# Reading a GroES Interface, Change by Change

Target, the co-chaperonin GroES: MSFRPLHDRILVRRVDSEEKTKGGIIIPDTAKEKPQEGEVIAVGPGARNDAGQIQPLDVKVGDRILFGKWSGTEIKINGEDLLIMKESDVMGVIEARVAEKIAA

Starting binder, a 90-residue minibinder: HPSLIERMSPEEAERARHQIANAMDLLQLIVDTLKVAGPGLREEAKILGRALAEQIREQPVLRDFLENGEGADARRFRRNFRELLRLIAQ

The predicted pose of the binder on its target:
């Protein structure tokens, strides 16, 4: 994908319930009140600080992130439904990890 | 007649208000960018602008607010939407 968000925006693909439970744990689909997970597809160049300098984002393409249930704007890029959100909407970065190794 | 939000459940209405606020913020960013951007950034902003314009027309909550919304926020949303269409046509 060659699309890049503006400013402090990131492009995110939601992680579905099946992918969240690769270790065999099933999470209910009623999680509208729970934080959401997603994969960062693209990141913007960063916002300008008070001195006018670009402050690059800390979030990187490929990161798994946790974000709020009301965060972001739904948008369609090349036929795919994605989210555009501010970096400040990100609650945390989830590293690839133990659950994947256990499932092996 | 009442707006689409006025006919929603409390939870649906809260989601709709966030949808509107998020779209308004993104629309403002794109319009502001298009007014000052050089050629490379302008093309990126136009791509995002076209995608957002499509979503605003496609999603019932956003379309209803655009067409029938009242108050300062709705007037700003309509103004920025018109400006977006003008700028991406350039």
């Amino acid at each position: 994908m060659s699309f890049r968000p503006l400013h402090d925006r990131i492009l995110v693909r939601r992680v579905d319930s099946e992918e969240k439970t690769k270790g065999g744990i099933i999470i209910p689909d009623t999680a509208k009140e729970k934080p959401q997970e997603g994969e960062v597809i693209a990141v913007g160049p960063g916002a300008r600080n008070d001195a006018g300098q670009i402050q690059p984002l800390d979030v990187k393409v490929g990161d798994r992130i946790l974000f709020g249930k009301w965060s972001g704007t739904e948008i369609k890029i090349n036929g795919e439904d994605l989210l555009i959100m501010k970096e400040s909407d990100v609650m945390g970065v989830i590293e690839a990890r133990v659950a994947e190794k256990i499932a092996a | 007649h009442p707006s689409l939000i006025e006919r929603m459940s409390p939870e649906e209405a809260e989601r709709a208000r966030h949808q509107i606020a998020n779209a308004m913020d993104l629309l403002q960013l794109i319009v502001d960018t298009l007014k000052v951007a050089g050629p490379g950034l302008r093309e990126e902003a136009k791509i995002l602008g076209r995608a957002l314009a499509e979503q605003i027309r496609e999603q019932p909550v956003l379309r209803d607010f655009l067409e029938n919304g009242e108050g300062a926020d709705a007037r700003r949303f309509r103004r920025n939407f018109r400006e977006l269409l003008r700028l991406i046509a350039q």

GroES is the ring-shaped partner of the bacterial chaperonin GroEL. Every structure and every binding effect described here is a computational prediction; none has been measured in a laboratory.

The site combines two loop stretches of the target, S2 to D8 and K69 to G72, with strand residues that include R9, T73 to I77, I84 and K86. It offers greasy surface (F3, L6, I75, I84), a large aromatic ring (W70) and charges of both signs (R4, R9 and K86 against D8 and E74).

The starting binder meets it with two helices. On helix 2, R15 and H18 pack against W70, N22 uses its side chain to hydrogen-bond the backbone of W70 and G72, and L26, L29 and T33 continue along T73, I84, H7, R9 and L6. On helix 3, E44 forms a salt bridge with R4, A45, I47 and L48 cover F3 and L6, A51 meets I75, and Q55 sits against E74. This design is the first incumbent, and each variant below is compared with the incumbent of its moment.

## L29E + Q55K

With L29E + Q55K in place, the binder is predicted to outbind the incumbent, so it becomes the new one. L29, on helix 2, packs on the target's H7 and R9. E29 keeps both neighbors, adds L6, hydrogen-bonds H7 and forms a salt bridge with R9, though it also sits near the like-charged D8. On helix 3, Q55 only packs on E74, whereas K55 adds a salt bridge to it. Both changes place a charge beside its opposite, which probably helps, but the pair doesn't show how much each contributes.

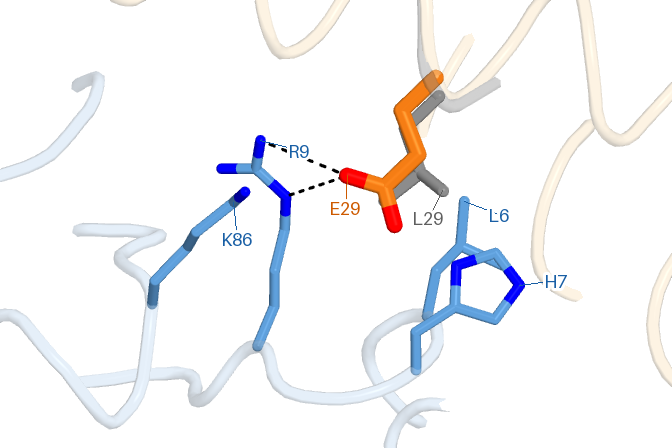
Close-up of L29E, with the old side chain in gray, the new one in orange and the target's L6, H7, R9 and K86 in blue. In every panel, a dashed line is a polar contact in that particular model; only those that persist from model to model count as bonds in the text.

## R15W + I47M

Within the binder, the R15W + I47M change is not expected to alter affinity for the target, and the incumbent stays. R15 lies on helix 2 against W70, and W15 packs there too. I47 lies on helix 3 against F3, and M47 holds the same contact. Each swap keeps its target neighbor, which fits a result with little movement either way.

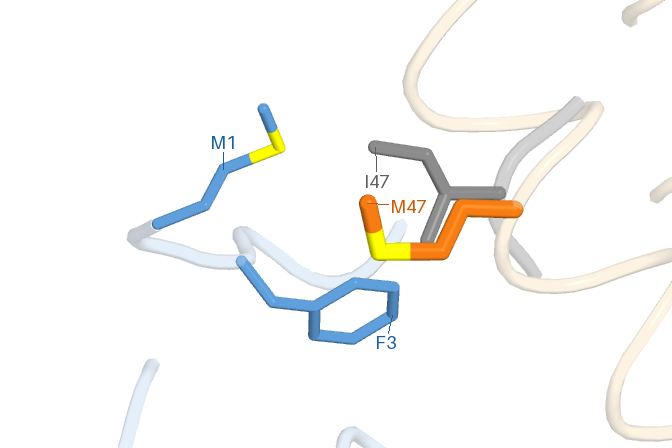
Close-up of I47M, with the target's M1 and F3.

## H18Q + K55M

Swapping in H18Q + K55M is predicted to leave a much weaker binder of the target, so the incumbent stays. H18 packs on W70, but Q18 hardly reaches it. K55 holds E74 through a salt bridge, while M55 has no charge to offer and only grazes T73 and E74. Elsewhere, E44 loses its salt bridge with R4 and I47 its packing on F3. The missing charge at 55 is a likely part of the cost, though the two changes can't be separated.

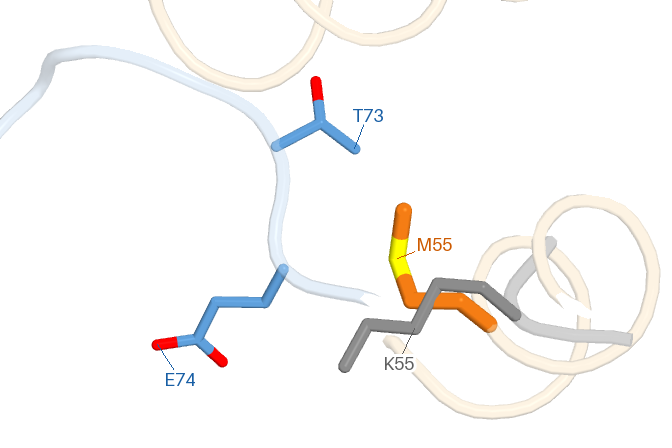
Close-up of K55M, with the target's T73 and E74.

## R15E + K55F

Taken as a pair, R15E + K55F may well bind the target far less tightly than the incumbent, according to the prediction, and it is not carried forward. E15 still packs on W70 despite its reversed charge. F55 packs on T73 as well as E74, but the salt bridge to E74 is gone. Extra aromatic surface apparently doesn't make up for that lost charge pairing, though R15E may share the blame.

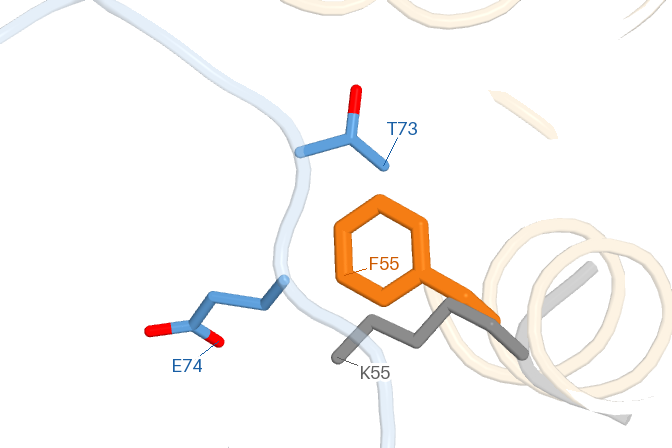
Close-up of K55F, with the target's T73 and E74.

## R15V + D25Y

R15V + D25Y yields a binder that, compared with the incumbent, is predicted to grip the target far less firmly; the incumbent remains. V15 still packs on W70, as R15 does. D25, further along helix 2, lies at the edge of the interface and just brushes R9, and Y25 does no more. The listed contacts hardly change, so they don't explain so large a drop.

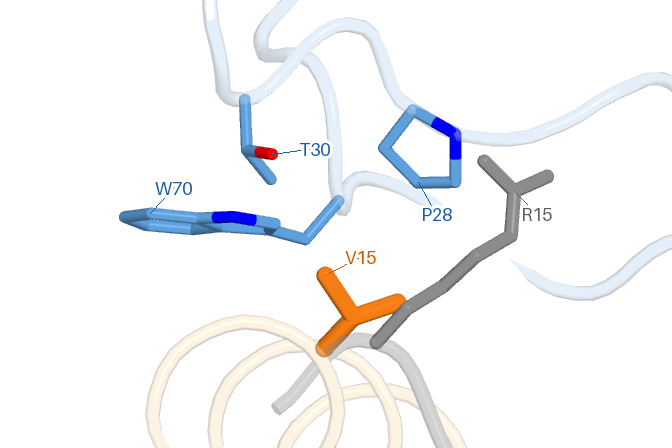
Close-up of R15V, with the target's P28, T30 and W70.

## L26V + E29M

The affinity of the L26V + E29M variant for the target is predicted to be far lower than that of the incumbent, which stays in place. In the incumbent, L26 packs on R9, T73 and I84, while E29 packs on L6, H7 and R9, hydrogen-bonds H7 and pairs with R9. For this variant the model gives no reliable placement on the target, so the new side chains can't be assigned contacts. Methionine can't replace glutamate's charge beside R9, which may be one reason, but valine changes the neighboring position at the same time.

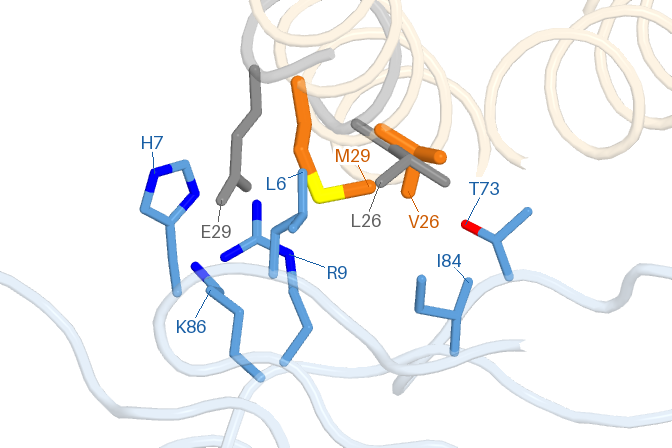
Close-up of E29M and L26V, with the target's L6, H7, R9, T73, I84 and K86.

## I5A + L41E

With I5A + L41E in place, the binder is predicted to outbind the incumbent and takes over from it. Residue 5, on helix 1, has no lasting contact with the target before or after. L41, on helix 3, only grazes L6, while E41 hydrogen-bonds H7. E11, on helix 2, also gains a salt bridge with K69. The new polar contact at H7 is a plausible contributor, although I5A could act in ways the contacts don't show.

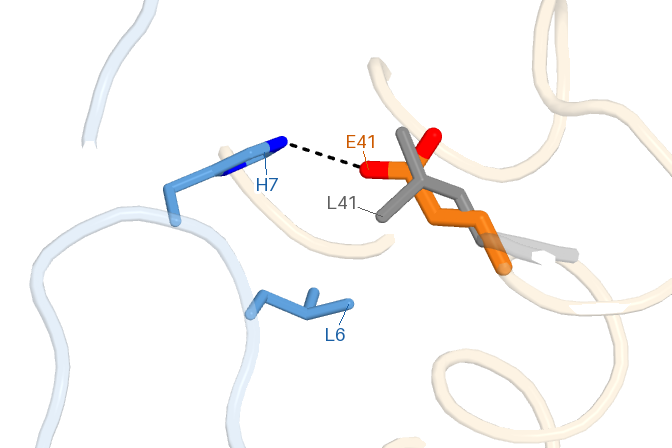
Close-up of L41E, with the target's L6 and H7.

## E14W + K55N

Within the binder, the E14W + K55N change is predicted to decrease affinity for the target, and the incumbent is kept. E14, near the start of helix 2, packs on W70, and so does W14. At 55, asparagine's side chain hydrogen-bonds the backbone of E74 but can't form lysine's salt bridge. N22 gains a hydrogen bond from its own backbone to T73, yet the variant still falls behind. The lost charge pairing is again a reasonable suspect, not a proven one.

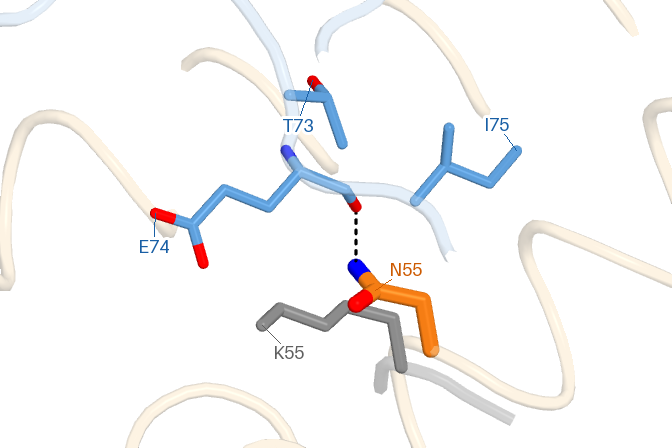
Close-up of K55N, with the target's T73, E74 and I75.

## D25E + E44D

Swapping in D25E + E44D is predicted to leave a stronger binder of the target, and this variant becomes the incumbent. E25 stays at the margin, brushing K86 as well as R9. On helix 3, E44 packs on R4 and pairs with its charge. The shorter D44 packs on both F3 and R4, and its side chain hydrogen-bonds the backbone of R4, although the salt bridge is no longer seen. Both changes keep a negative charge near positive target residues, which may be why they are tolerated; the contacts don't settle which one brings the gain.

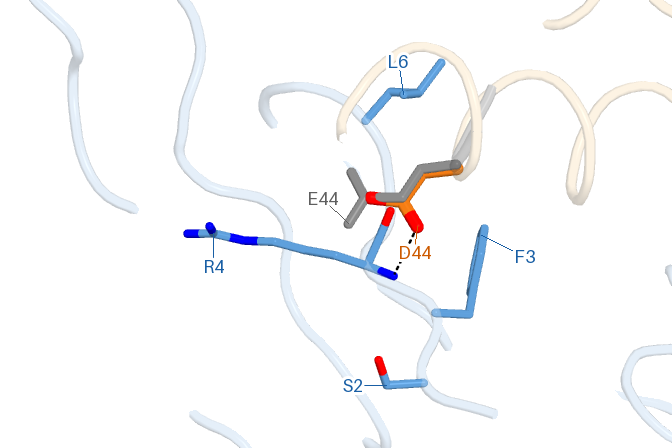
Close-up of E44D, with the target's S2, F3, R4 and L6.

## E25K + K55F

Taken together, E25K + K55F may well bind the target less tightly than the incumbent, the prediction suggests, so the incumbent stays. K25 only brushes R9 and brings a positive charge to a neighborhood that already holds R9 and K86. F55 again packs on T73 and E74 without the salt bridge. Both changes make the local charges less favorable, a likely reason for the loss.

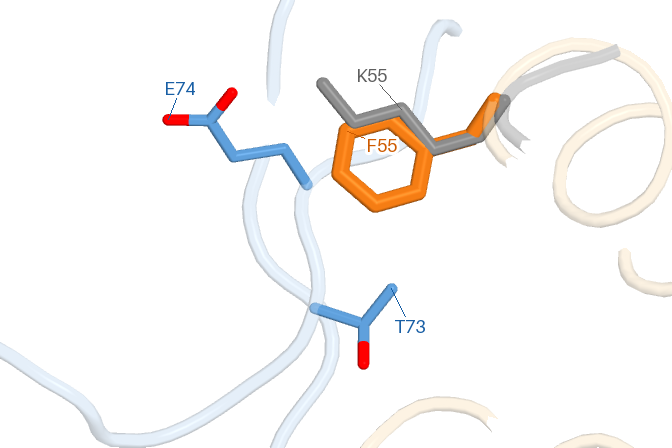
Close-up of K55F, with the target's T73 and E74.

## I30W + D44Q

I30W + D44Q yields a binder that, compared with the incumbent, is predicted to grip the target far less firmly, and it goes no further. I30, on helix 2, barely meets L6, whereas W30 packs on both F3 and L6. Q44 only grazes R4, losing D44's packing and its hydrogen bond to the R4 backbone. E41 also loses its hydrogen bond to H7, and A45 and L48 come away from L6, though L48 reaches I75. The bulky tryptophan may be crowding its neighbors.

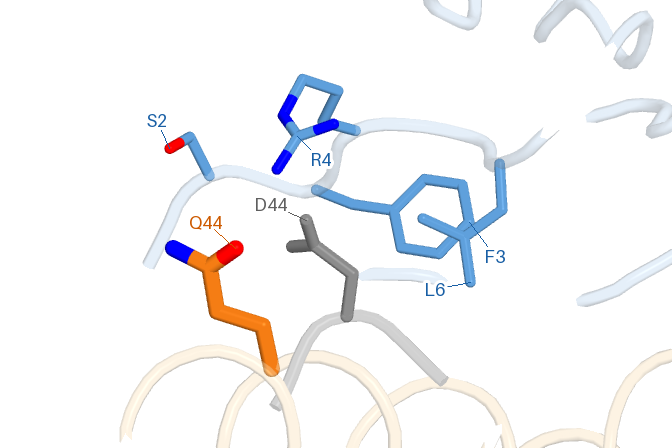
Close-up of D44Q, with the target's S2, F3, R4 and L6.

## E25M + L26E

The affinity of the E25M + L26E variant for the target is predicted to be far lower than that of the incumbent, which holds its place. M25 has no lasting target contact. L26 packs on R9 and T73, while E26 forms a salt bridge with R9. The whole binder shifts: R15 pairs with the target's E33 and E29 with K86, but H18 leaves W70 and N22 loses its side-chain hydrogen bonds to the backbone of W70 and G72. New salt bridges don't appear to repay the loss of a greasy residue and the original seating.

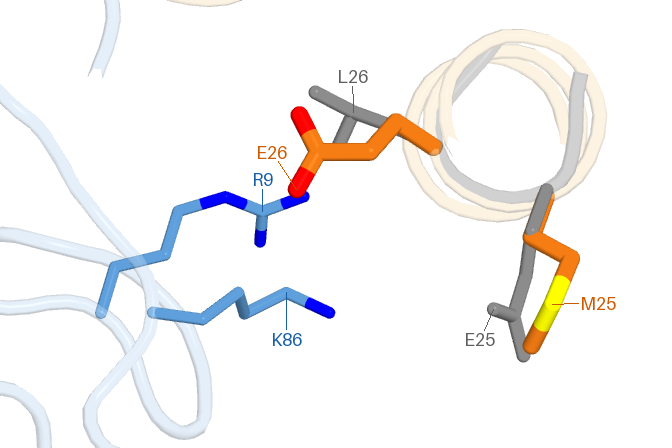
Close-up of L26E and E25M, with the old binder laid onto the new pose and the target's R9 and K86.

## E14P + T33L

With E14P + T33L in place, the binder is predicted to underperform the incumbent by a wide margin, so the incumbent stays. E14 now only skims W70, and P14 has no lasting contact. T33, on helix 2, packs on L6, as does the greasier L33. The larger difference is at E29, which gains a salt bridge with K86 but gives up its hydrogen bond to H7 and its packing on H7 and R9. Proline generally fits poorly within helices and may contribute, but the pair doesn't isolate it.

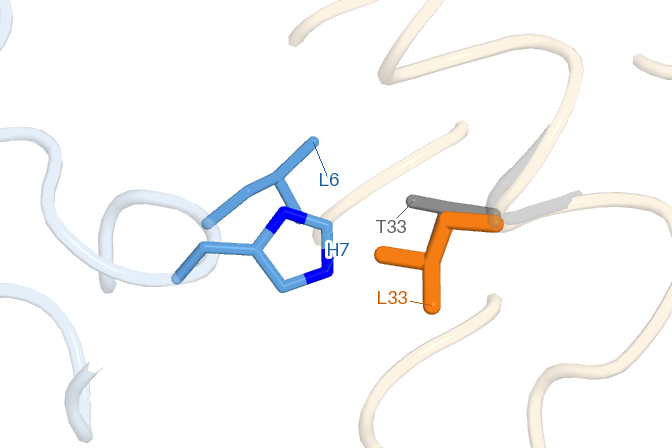
Close-up of T33L, with the target's L6 and H7.

## L26F + L52Y

Within the binder, the L26F + L52Y change is predicted to decrease affinity for the target, leaving the incumbent in place. F26 packs on R9, T73 and also I84. L52, on helix 3, barely meets T73 and I75, while Y52 packs on both and hydrogen-bonds T73. I30 and K55 gain contacts too, with L6 and D81. Against this, E41 loses its hydrogen bond to H7, and D44 loses its hold on R4. The larger aromatic side chains may gain local contact by displacing useful neighbors.

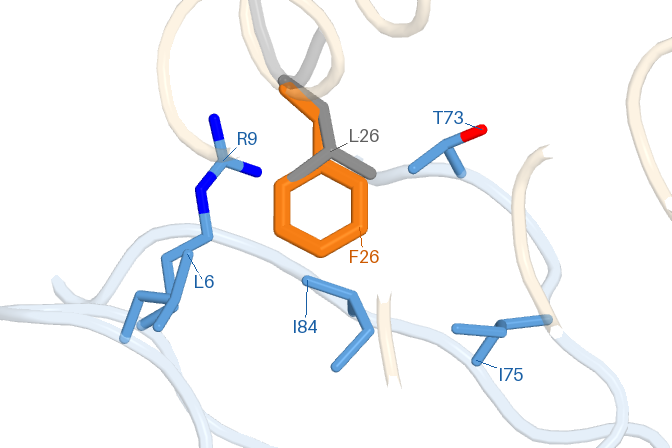
Close-up of L26F, with the target's L6, R9, T73, I75 and I84.

## E29Q + L48P

Swapping in E29Q + L48P is predicted to leave a much weaker binder of the target, and the incumbent is retained. Q29 packs on L6 and H7 and hydrogen-bonds R9, but being neutral it can't form E29's salt bridge. L48, on helix 3, packs on F3, L6 and I84; P48 keeps only F3. The contacts of E41 with H7 and of D44 with R4 also disappear. Proline's poor fit within a helix may explain part of this, alongside the lost charge.

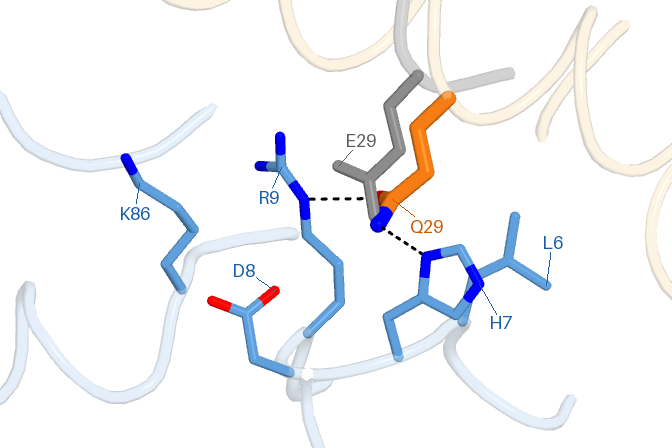
Close-up of E29Q, with the target's L6, H7, D8, R9 and K86.

## R15Y + N22Y

Taken as a pair, R15Y + N22Y may well bind the target less tightly than the incumbent, by the model's estimate, and it is not adopted. Y15 still packs on W70. N22's side chain hydrogen-bonds the backbone of W70 and G72; Y22 instead packs on G72 and T73 and hydrogen-bonds D89. H18 gains a hydrogen bond to the W70 backbone, but L26 leaves T73, and K55 trades its salt bridge with E74 for hydrogen bonds nearby. The bulkier tyrosine probably can't stand in for the compact, polar asparagine.

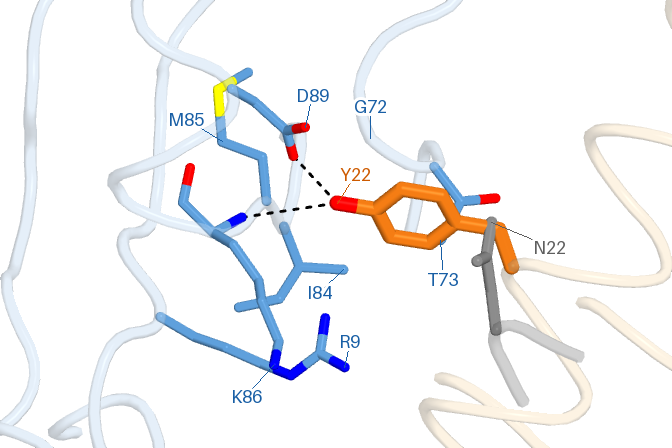
Close-up of N22Y, with the target's R9, G72, T73, I84, M85, K86 and D89.

## The design that remains

The D25E + E44D variant is the overall best, and it is predicted to bind far more strongly than the start. It carries I5A, D25E, L29E, L41E, E44D and Q55K.

Final binder: HPSLAERMSPEEAERARHQIANAMELLQEIVDTLKVAGPGEREDAKILGRALAEKIREQPVLRDFLENGEGADARRFRRNFRELLRLIAQ

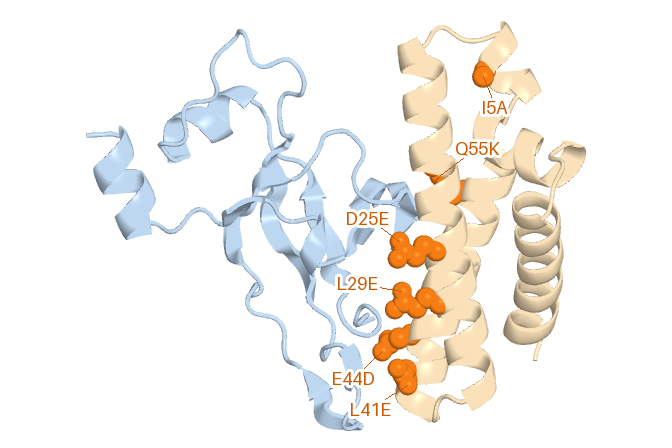
The whole final complex, with the target in pale blue, the binder in pale orange and the side chains that differ from the start shown as orange spheres.

## What this target wants from a binder

The predictions favor a binder that matches the target's charges while keeping its greasy contacts. Position 55 wants a lysine facing E74: methionine, asparagine and phenylalanine all accompany losses, though always with a second change. Position 29 wants a glutamate near H7 and R9, since neutral methionine and glutamine both appear in much weaker variants. At 44, a short acid beside R4 looks favorable and glutamine does not, while a glutamate at 41 may help by reaching H7.

Position 26 favors leucine. Valine, phenylalanine and glutamate each come with a loss, even where they gain contacts. L48, A45 and I47 supply greasy cover for F3 and L6, and I47 seems to tolerate methionine. Near W70, N22 is best left small and polar, and H18 is worth keeping. R15 is harder to read: tryptophan is neutral there, while glutamate, valine and tyrosine accompany losses despite still touching W70.

What to avoid, then, is removing a paired charge, placing proline in the helices, or adding bulk merely to gain contact. Because the changes came in pairs, these remain leanings, best tested one at a time.